Target, an N-acetyltransferase from an Alphaproteobacteria bacterium: MFTIRDASLSEIMKAHALVPEFGEGGDVDFAGRLSGTTSLSIIGLAGDAVAGYAVCYLKDNCTAYIWMVGTLPDYRRQGVYQQLFTHIHAWAVGQGATRLVLKTRNNKRHMLAWLVKNDFLFTEIEPQDDISQNRILTEKLI

Starting binder, a 113-residue nanobody: QVQLQESGGGLVQPGGSLRLSCAASGTDISRPYGGWYRQAPGKERELVASITSYNPTKYAESVEGRFTISRDNVKNTLYLQMNSLKPEDTAMYYCRDLLSDSWGQGTQVTVSS

Co-folded model of the target and the binder:
Amino acid sequence: MFTIRDASLSEIMKAHALVPEFGEGGDVDFAGRLSGTTSLSIIGLAGDAVAGYAVCYLKDNCTAYIWMVGTLPDYRRQGVYQQLFTHIHAWAVGQGATRLVLKTRNNKRHMLAWLVKNDFLFTEIEPQDDISQNRILTEKLI
Amino acid sequence: QVQLQESGGGLVQPGGSLRLSCAASGTDISRPYGGWYRQAPGKERELVASITSYNPTKYAESVEGRFTISRDNVKNTLYLQMNSLKPEDTAMYYCRDLLSDSWGQGTQVTVSS
């Protein structure tokens, strides 16, 4: 259904801007965050249309951090997320990492359910003023 | 469904060279997410080399500079060029398609004088 491929930072920034939750926010410094890292930047396509994207980098020799994952509204719950994670998993294993770590917000209920179904363990909660915005830290051994 | 078949193993003297091939068939092998692993008797299977689209290629420290992983997308074949072989390189060598998590049956490499 979806084609997953490597993407330039320019393509990632365009995909990021298409996610409604991020449309009015401040700029994310992709180049600065990824500087000096081993990283993966990928985009998911339905034909010519962007369906989702992901950006990951190694925090150390063992830990792959999934920094950004976004899906566009029209393509949510259609399997693009699974396909992005399949590529992230393959990349992380190929880089010798032994765990994936991901942080998401408590109100991302579909993402949290998907993480549970896919054997991510919740390791820590970072409280926020609004409980729905609490950050949930997760990991999966690979 | 991806099926993998290794070839190119054999007996070689120290300092020699071998080229392993991993032919893939099936629908999903067009992307460059592949790896070579090895398992010596009594040891766990270890990553030898891997290729992912945007690099860097990853090598075990013990083989860096001597082994080269490469891929022919037209033939759907992953290669491992092994130069300057040492007795400690003796193992069963497996290719792995990282996207489908598929393994080949293995090809034996034996380095002895």

The site comprised a helical stretch of the target, from Thr86 to Gln95, and neighbouring strands. Initially, binder Tyr33 in CDR1 and Leu98 and Leu99 in CDR3 lay against the helix, while CDR2 reached both its end and target Asp6. Numbering is sequential along each chain, not by an antibody scheme. All structures and binding outcomes here were computed, and none was measured experimentally. Each trial was compared with the best design so far, called the reference.

## Trial 1: R96K and L98F

Together, R96K and L98F in CDR3 were predicted to be deleterious. Binder Arg96 had grazed target Val93, and Leu98 had packed against Ala90 and Val93. The variant had no reliable pose, and the effects of the two mutations could not be separated.

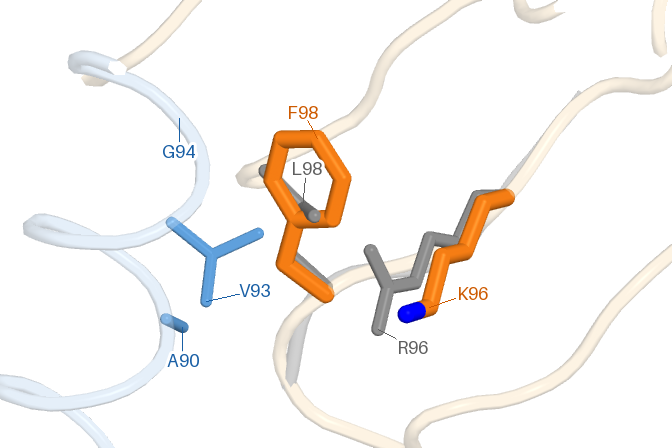
R96K and L98F are shown near Ala90, Val93 and Gly94, with old side chains gray, new ones orange and target residues blue. Only one of the repeated predictions is pictured each time, with dashes for its possible hydrogen bonds; the text goes by what most predictions agree on, which may be fewer bonds.

## Trial 2: S50A

S50A in CDR2 was expected to hurt. Binder Ser50 had rested on target Gly94 and hydrogen-bonded to its backbone. Alanine lacks the necessary hydroxyl, which may explain why the variant could not be placed with confidence.

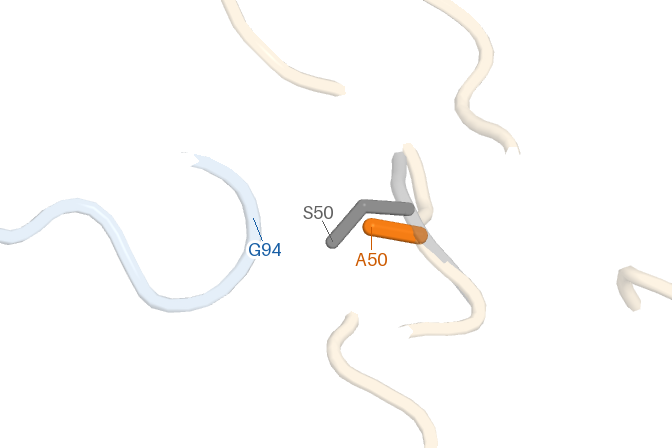
S50A is shown beside target Gly94.

## Trial 3: Y54T

Y54T in CDR2 was predicted to be beneficial and became the reference. Threonine packed against target Asp6, as tyrosine had, while binder Asn55 gained hydrogen bonds to target Trp91 and the Ser39 backbone. The smaller side chain may have let the loop settle closer.

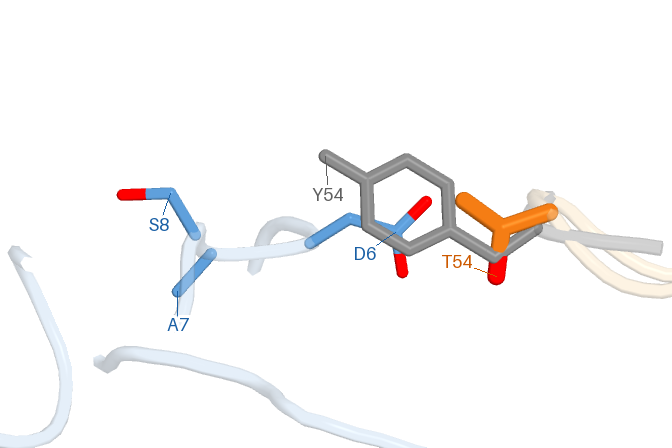
Y54T is shown with target Asp6, Ala7 and Ser8.

## Trial 4: T52L

T52L, also in CDR2, was expected to help greatly and was carried forward. Threonine had packed on target Trp91 and Gly94 and hydrogen-bonded to Gln95. Leucine instead packed on Gly94 and Gln95, and binder Thr54 gained a hydrogen bond to target Asp6. Nonpolar coverage of the helix end, where glycine leaves the backbone exposed, plausibly outweighed the lost contacts.

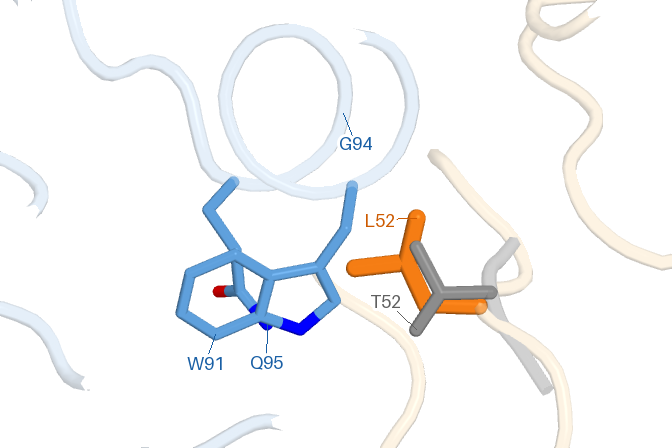
T52L is shown with target Trp91, Gly94 and Gln95.

## Trial 5: P32R and D101N

Combining P32R in CDR1 with D101N in CDR3 was predicted to be deleterious. Binder Pro32 had brushed target His87, whereas arginine found no stable partner. Neither residue at position 101 engaged the target consistently, so the contacts explained little.

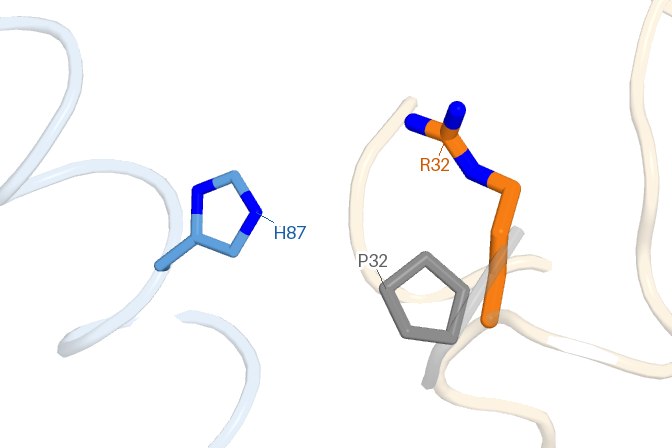
P32R is shown near target His87.

## Trial 6: L52M and R96L

The pair L52M and R96L was expected to hurt severely. Binder Leu52 had covered target Gly94 and Gln95, and Arg96 had lightly touched Val93. No credible pose remained, and either the more flexible methionine or the loss of arginine could have been responsible.

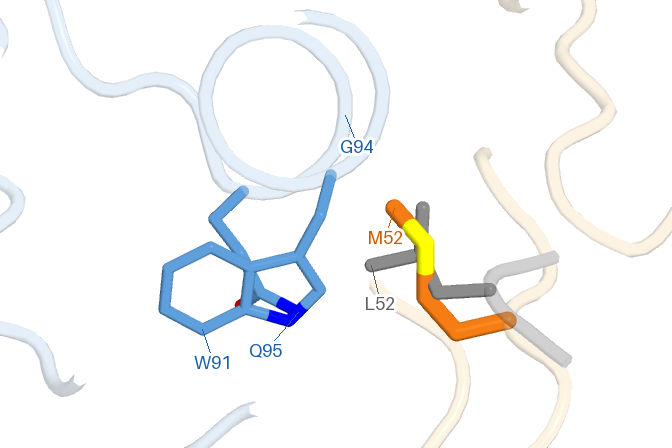
L52M is shown with target Trp91, Gly94 and Gln95.

## Trial 7: P32R

On its own, P32R was predicted to be deleterious. Arginine again made no lasting contact in place of proline's light touch on target His87. Hydrogen bonds from binder Thr54 to target Asp6 and from binder Lys58 to the Gln95 backbone also disappeared, suggesting that the change had disturbed the seating of CDR2.

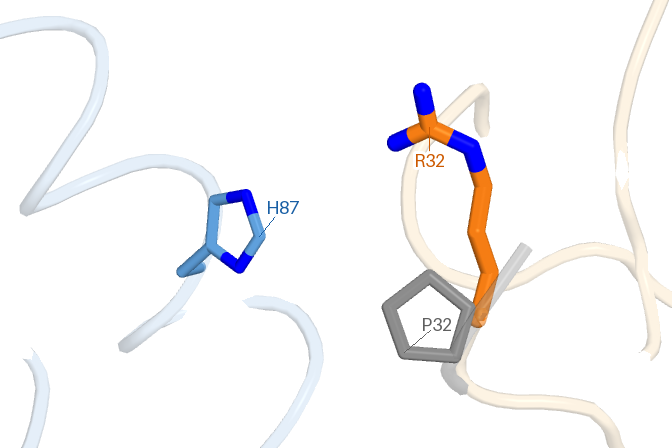
P32R is shown beside target His87.

## Trial 8: R96N

R96N was predicted to be strongly deleterious. The binder lost its well-defined pose, although Arg96 had made only marginal contact with target Val93. So slight a contact could hardly account for this. Arginine at the base of CDR3 may instead have supported the loop that presents Leu98 and Leu99.

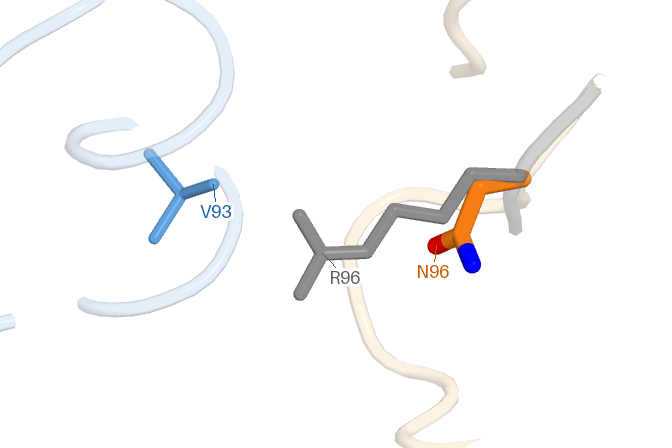
R96N, laid onto the reference pose, is shown near target Val93.

## Trial 9: R31F and P32R

Introduced together in CDR1, R31F and P32R were expected to help, and both entered the reference. Where proline had only skimmed target His87, binder Arg32 now formed a salt bridge with Asp6, hydrogen-bonded to the Ile4 backbone and packed on Arg5 and His87. Position 31 had no persistent target contact before or after. Because P32R alone had fared worse, Phe31 probably acted indirectly, perhaps by reshaping the loop or removing an adjacent positive charge.

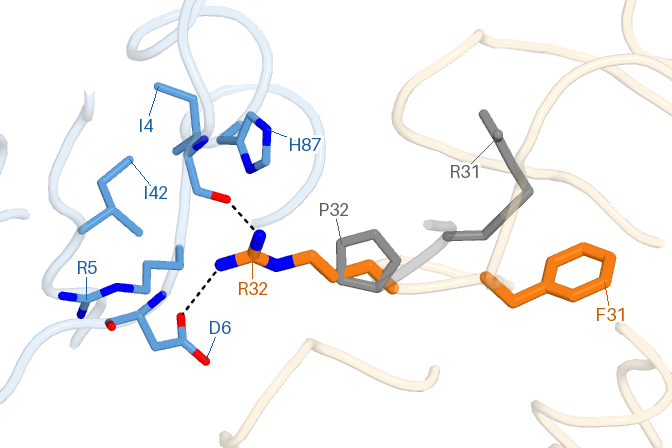
R31F and P32R are shown with target Ile4, Arg5, Asp6, Ile42 and His87.

## Trial 10: R32P

The reversion R32P, with Phe31 retained, was predicted to be deleterious. Proline, which has neither charge nor a hydrogen-bond donor, replaced none of arginine's contacts with target Ile4, Arg5, Asp6 and His87. Arg32 therefore contributed to the prediction when Phe31 was present.

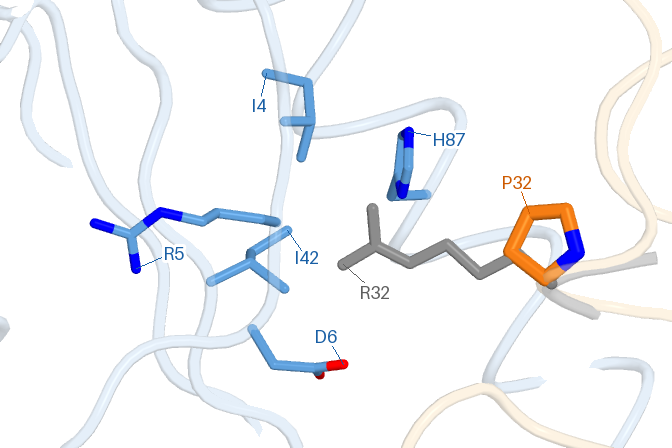
R32P is shown with target Ile4, Arg5, Asp6 and His87.

## Trial 11: L99N

L99N in CDR3 was expected to hurt substantially. Binder Leu99 had packed against target Thr86, His87 and Ala90, and the variant had no dependable pose. A polar amide was probably a poor substitute for leucine on this face of the helix.

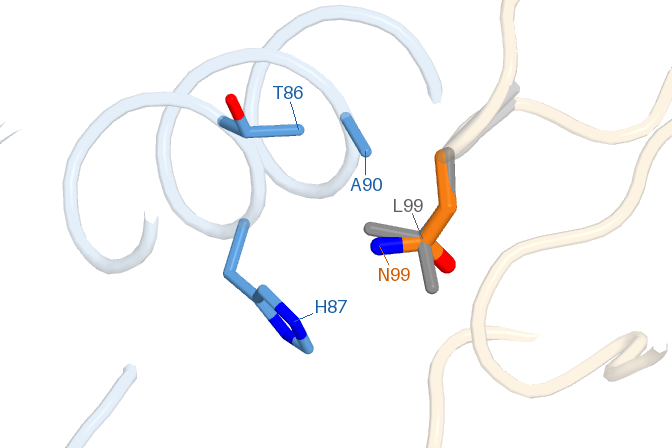
L99N is shown with target Thr86, His87 and Ala90.

## Trial 12: L99S

L99S was predicted to be highly deleterious. With serine replacing the leucine that had covered target Thr86, His87 and Ala90, the pose was again uncertain. Both substitutions pointed to a need for nonpolar bulk, although they did not distinguish size from polarity.

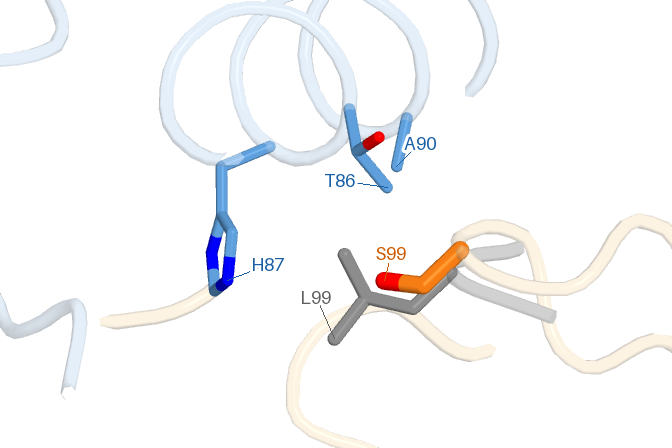
L99S is shown against target Thr86, His87 and Ala90.

## Trial 13: R32K

R32K was predicted to be roughly neutral, and the reference kept arginine. Lysine preserved the hydrogen bond to the target Ile4 backbone and the packing on His87, but lost the Asp6 salt bridge and the Arg5 contact. A long, positively charged donor thus seemed sufficient, even without the salt bridge.

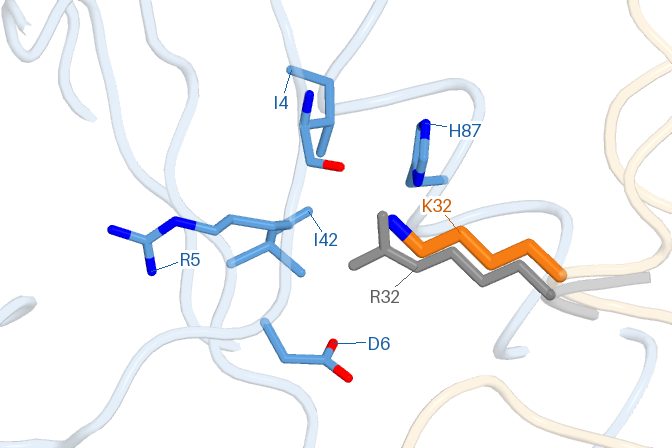
R32K is shown with target Ile4, Arg5, Asp6 and His87.

## Trial 14: K58Q

K58Q in CDR2 was expected to hurt. Lysine had packed on target Gln95 and hydrogen-bonded to its backbone. Glutamine bonded to the Gln95 side chain instead, and binder Tyr33 gained a hydrogen bond to target His87. These apparently did not compensate, perhaps because a positive charge suits the exposed carbonyls at a helix's C-terminal end.

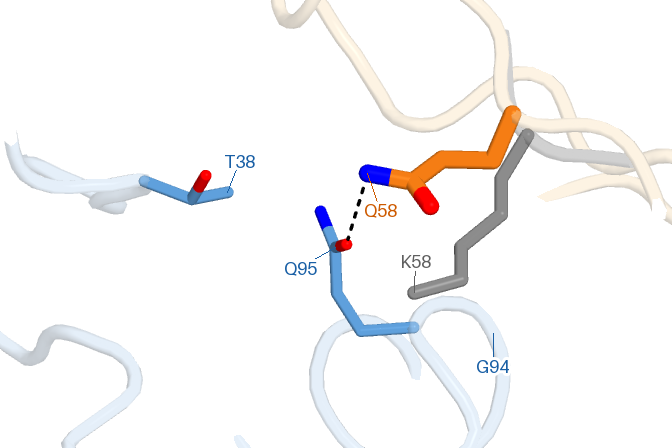
K58Q is shown with target Thr38, Gly94 and Gln95.

## Trial 15: Y33H and R96Y

The combination of Y33H and R96Y was predicted to be severely deleterious. Binder Tyr33 had packed on target His87, Ala90 and Trp91, with Arg96 at the edge of Val93, and the variant yielded no trustworthy pose. Histidine offers a smaller, more polar ring, but its effect was confounded by the loss of Arg96.

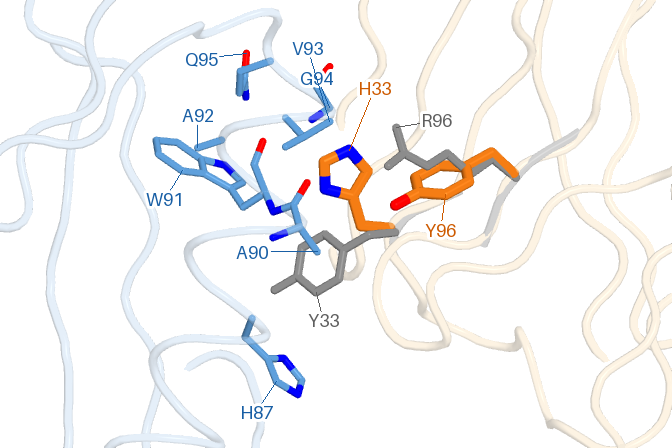
Y33H and R96Y, laid onto the reference pose, are shown with target His87, Ala90, Trp91 and Val93.

## Trial 16: R32Y and R96M

R32Y with R96M was expected to hurt considerably. Binder Tyr32 still packed on target His87 and hydrogen-bonded to the Asp6 backbone and side chain, but lacked arginine's salt bridge and its Ile4 and Arg5 contacts. Met96 lost the faint contact with target Val93. Either mutation could have contributed, although every variant lacking Arg96 had fared poorly.

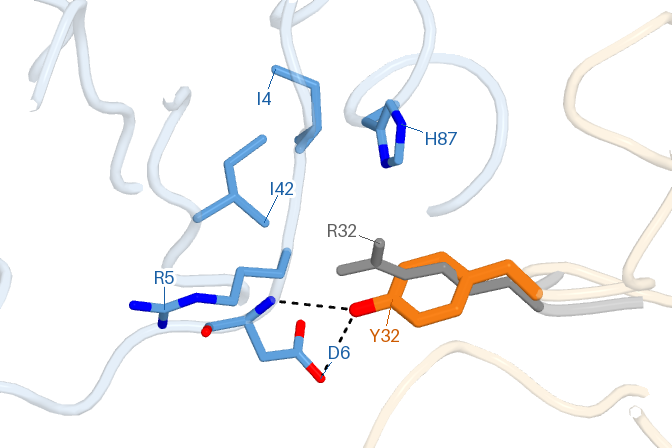
R32Y is shown with target Ile4, Arg5, Asp6 and His87.

## Trial 17: S53R

S53R in CDR2 was predicted to be strongly deleterious. Serine's hydrogen bond to target Asp6 gave way to packing and a salt bridge with the same residue. However, binder Arg32 lost its packing on target Arg5, and the binder Thr54 backbone lost its hydrogen bond to Asp6. The large side chain probably crowded an already well-occupied site.

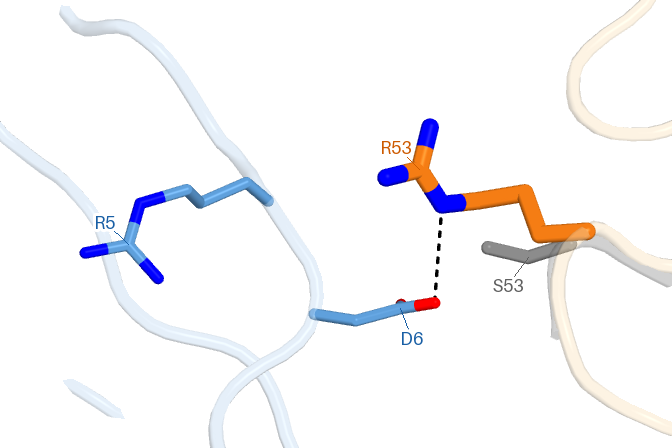
S53R is shown with target Arg5 and Asp6.

## Trial 18: L52G

L52G was expected to hurt markedly. Glycine retained none of leucine's packing on target Gly94 and Gln95. Binder Thr54 also lost its hydrogen bonds to target Asp6, and binder Asn55 its bond to Gln95. Leucine thus appeared both to cover the helix end and to steady CDR2.

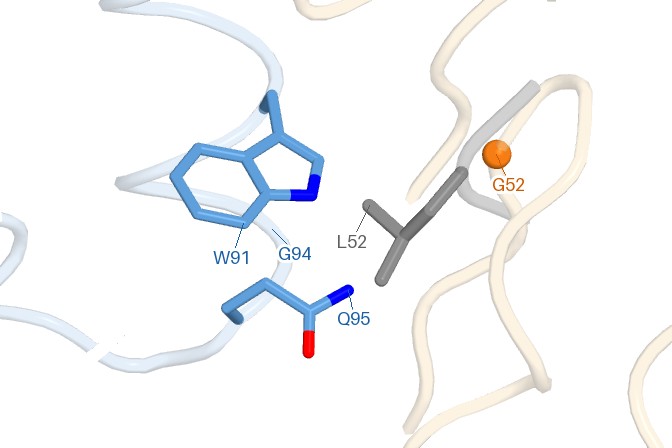
L52G is shown with target Trp91, Gly94 and Gln95.

## Final design

The best design came from trial 9 and carried R31F, P32R, T52L and Y54T. It was predicted to bind far better than the starting nanobody, with a confidently modelled interface.

Final sequence: QVQLQESGGGLVQPGGSLRLSCAASGTDISFRYGGWYRQAPGKERELVASILSTNPTKYAESVEGRFTISRDNVKNTLYLQMNSLKPEDTAMYYCRDLLSDSWGQGTQVTVSS

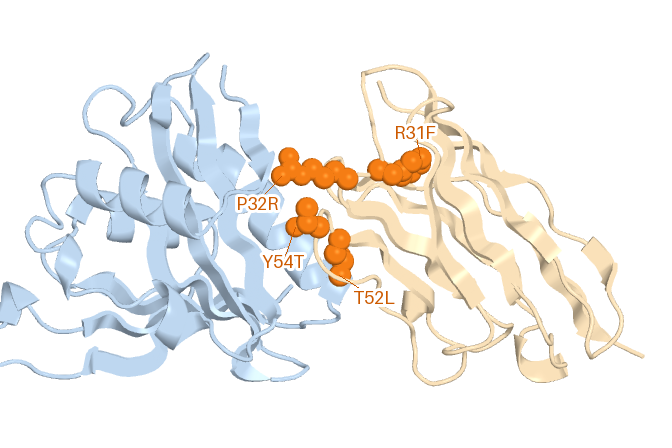
The final complex is shown with the target pale blue, the binder pale orange and side chains that differ from the start as orange spheres.

Along the target helix, the predictions favored nonpolar packing, with binder Leu99 on Thr86, His87 and Ala90. Binder Tyr33 and Leu98 completed this surface, though neither was mutated alone. At the helix end, they favored leucine at binder position 52 and hydrogen-bond donors to the target backbone, namely Ser50 for Gly94 and Lys58 for Gln95.

Around target Asp6, the predictions favored small hydroxyl side chains at binder positions 53 and 54, with Asn55 bonding to target Ser39, Trp91 and Gln95. Binder position 32 suited arginine or lysine reaching the target Ile4 backbone, but arginine helped only alongside Phe31. They disfavored small polar residues at binder position 99, glycine at 52, bulky residues at 53 or 54, alanine at 50, glutamine at 58, and replacement of Arg96, however little it touched the target.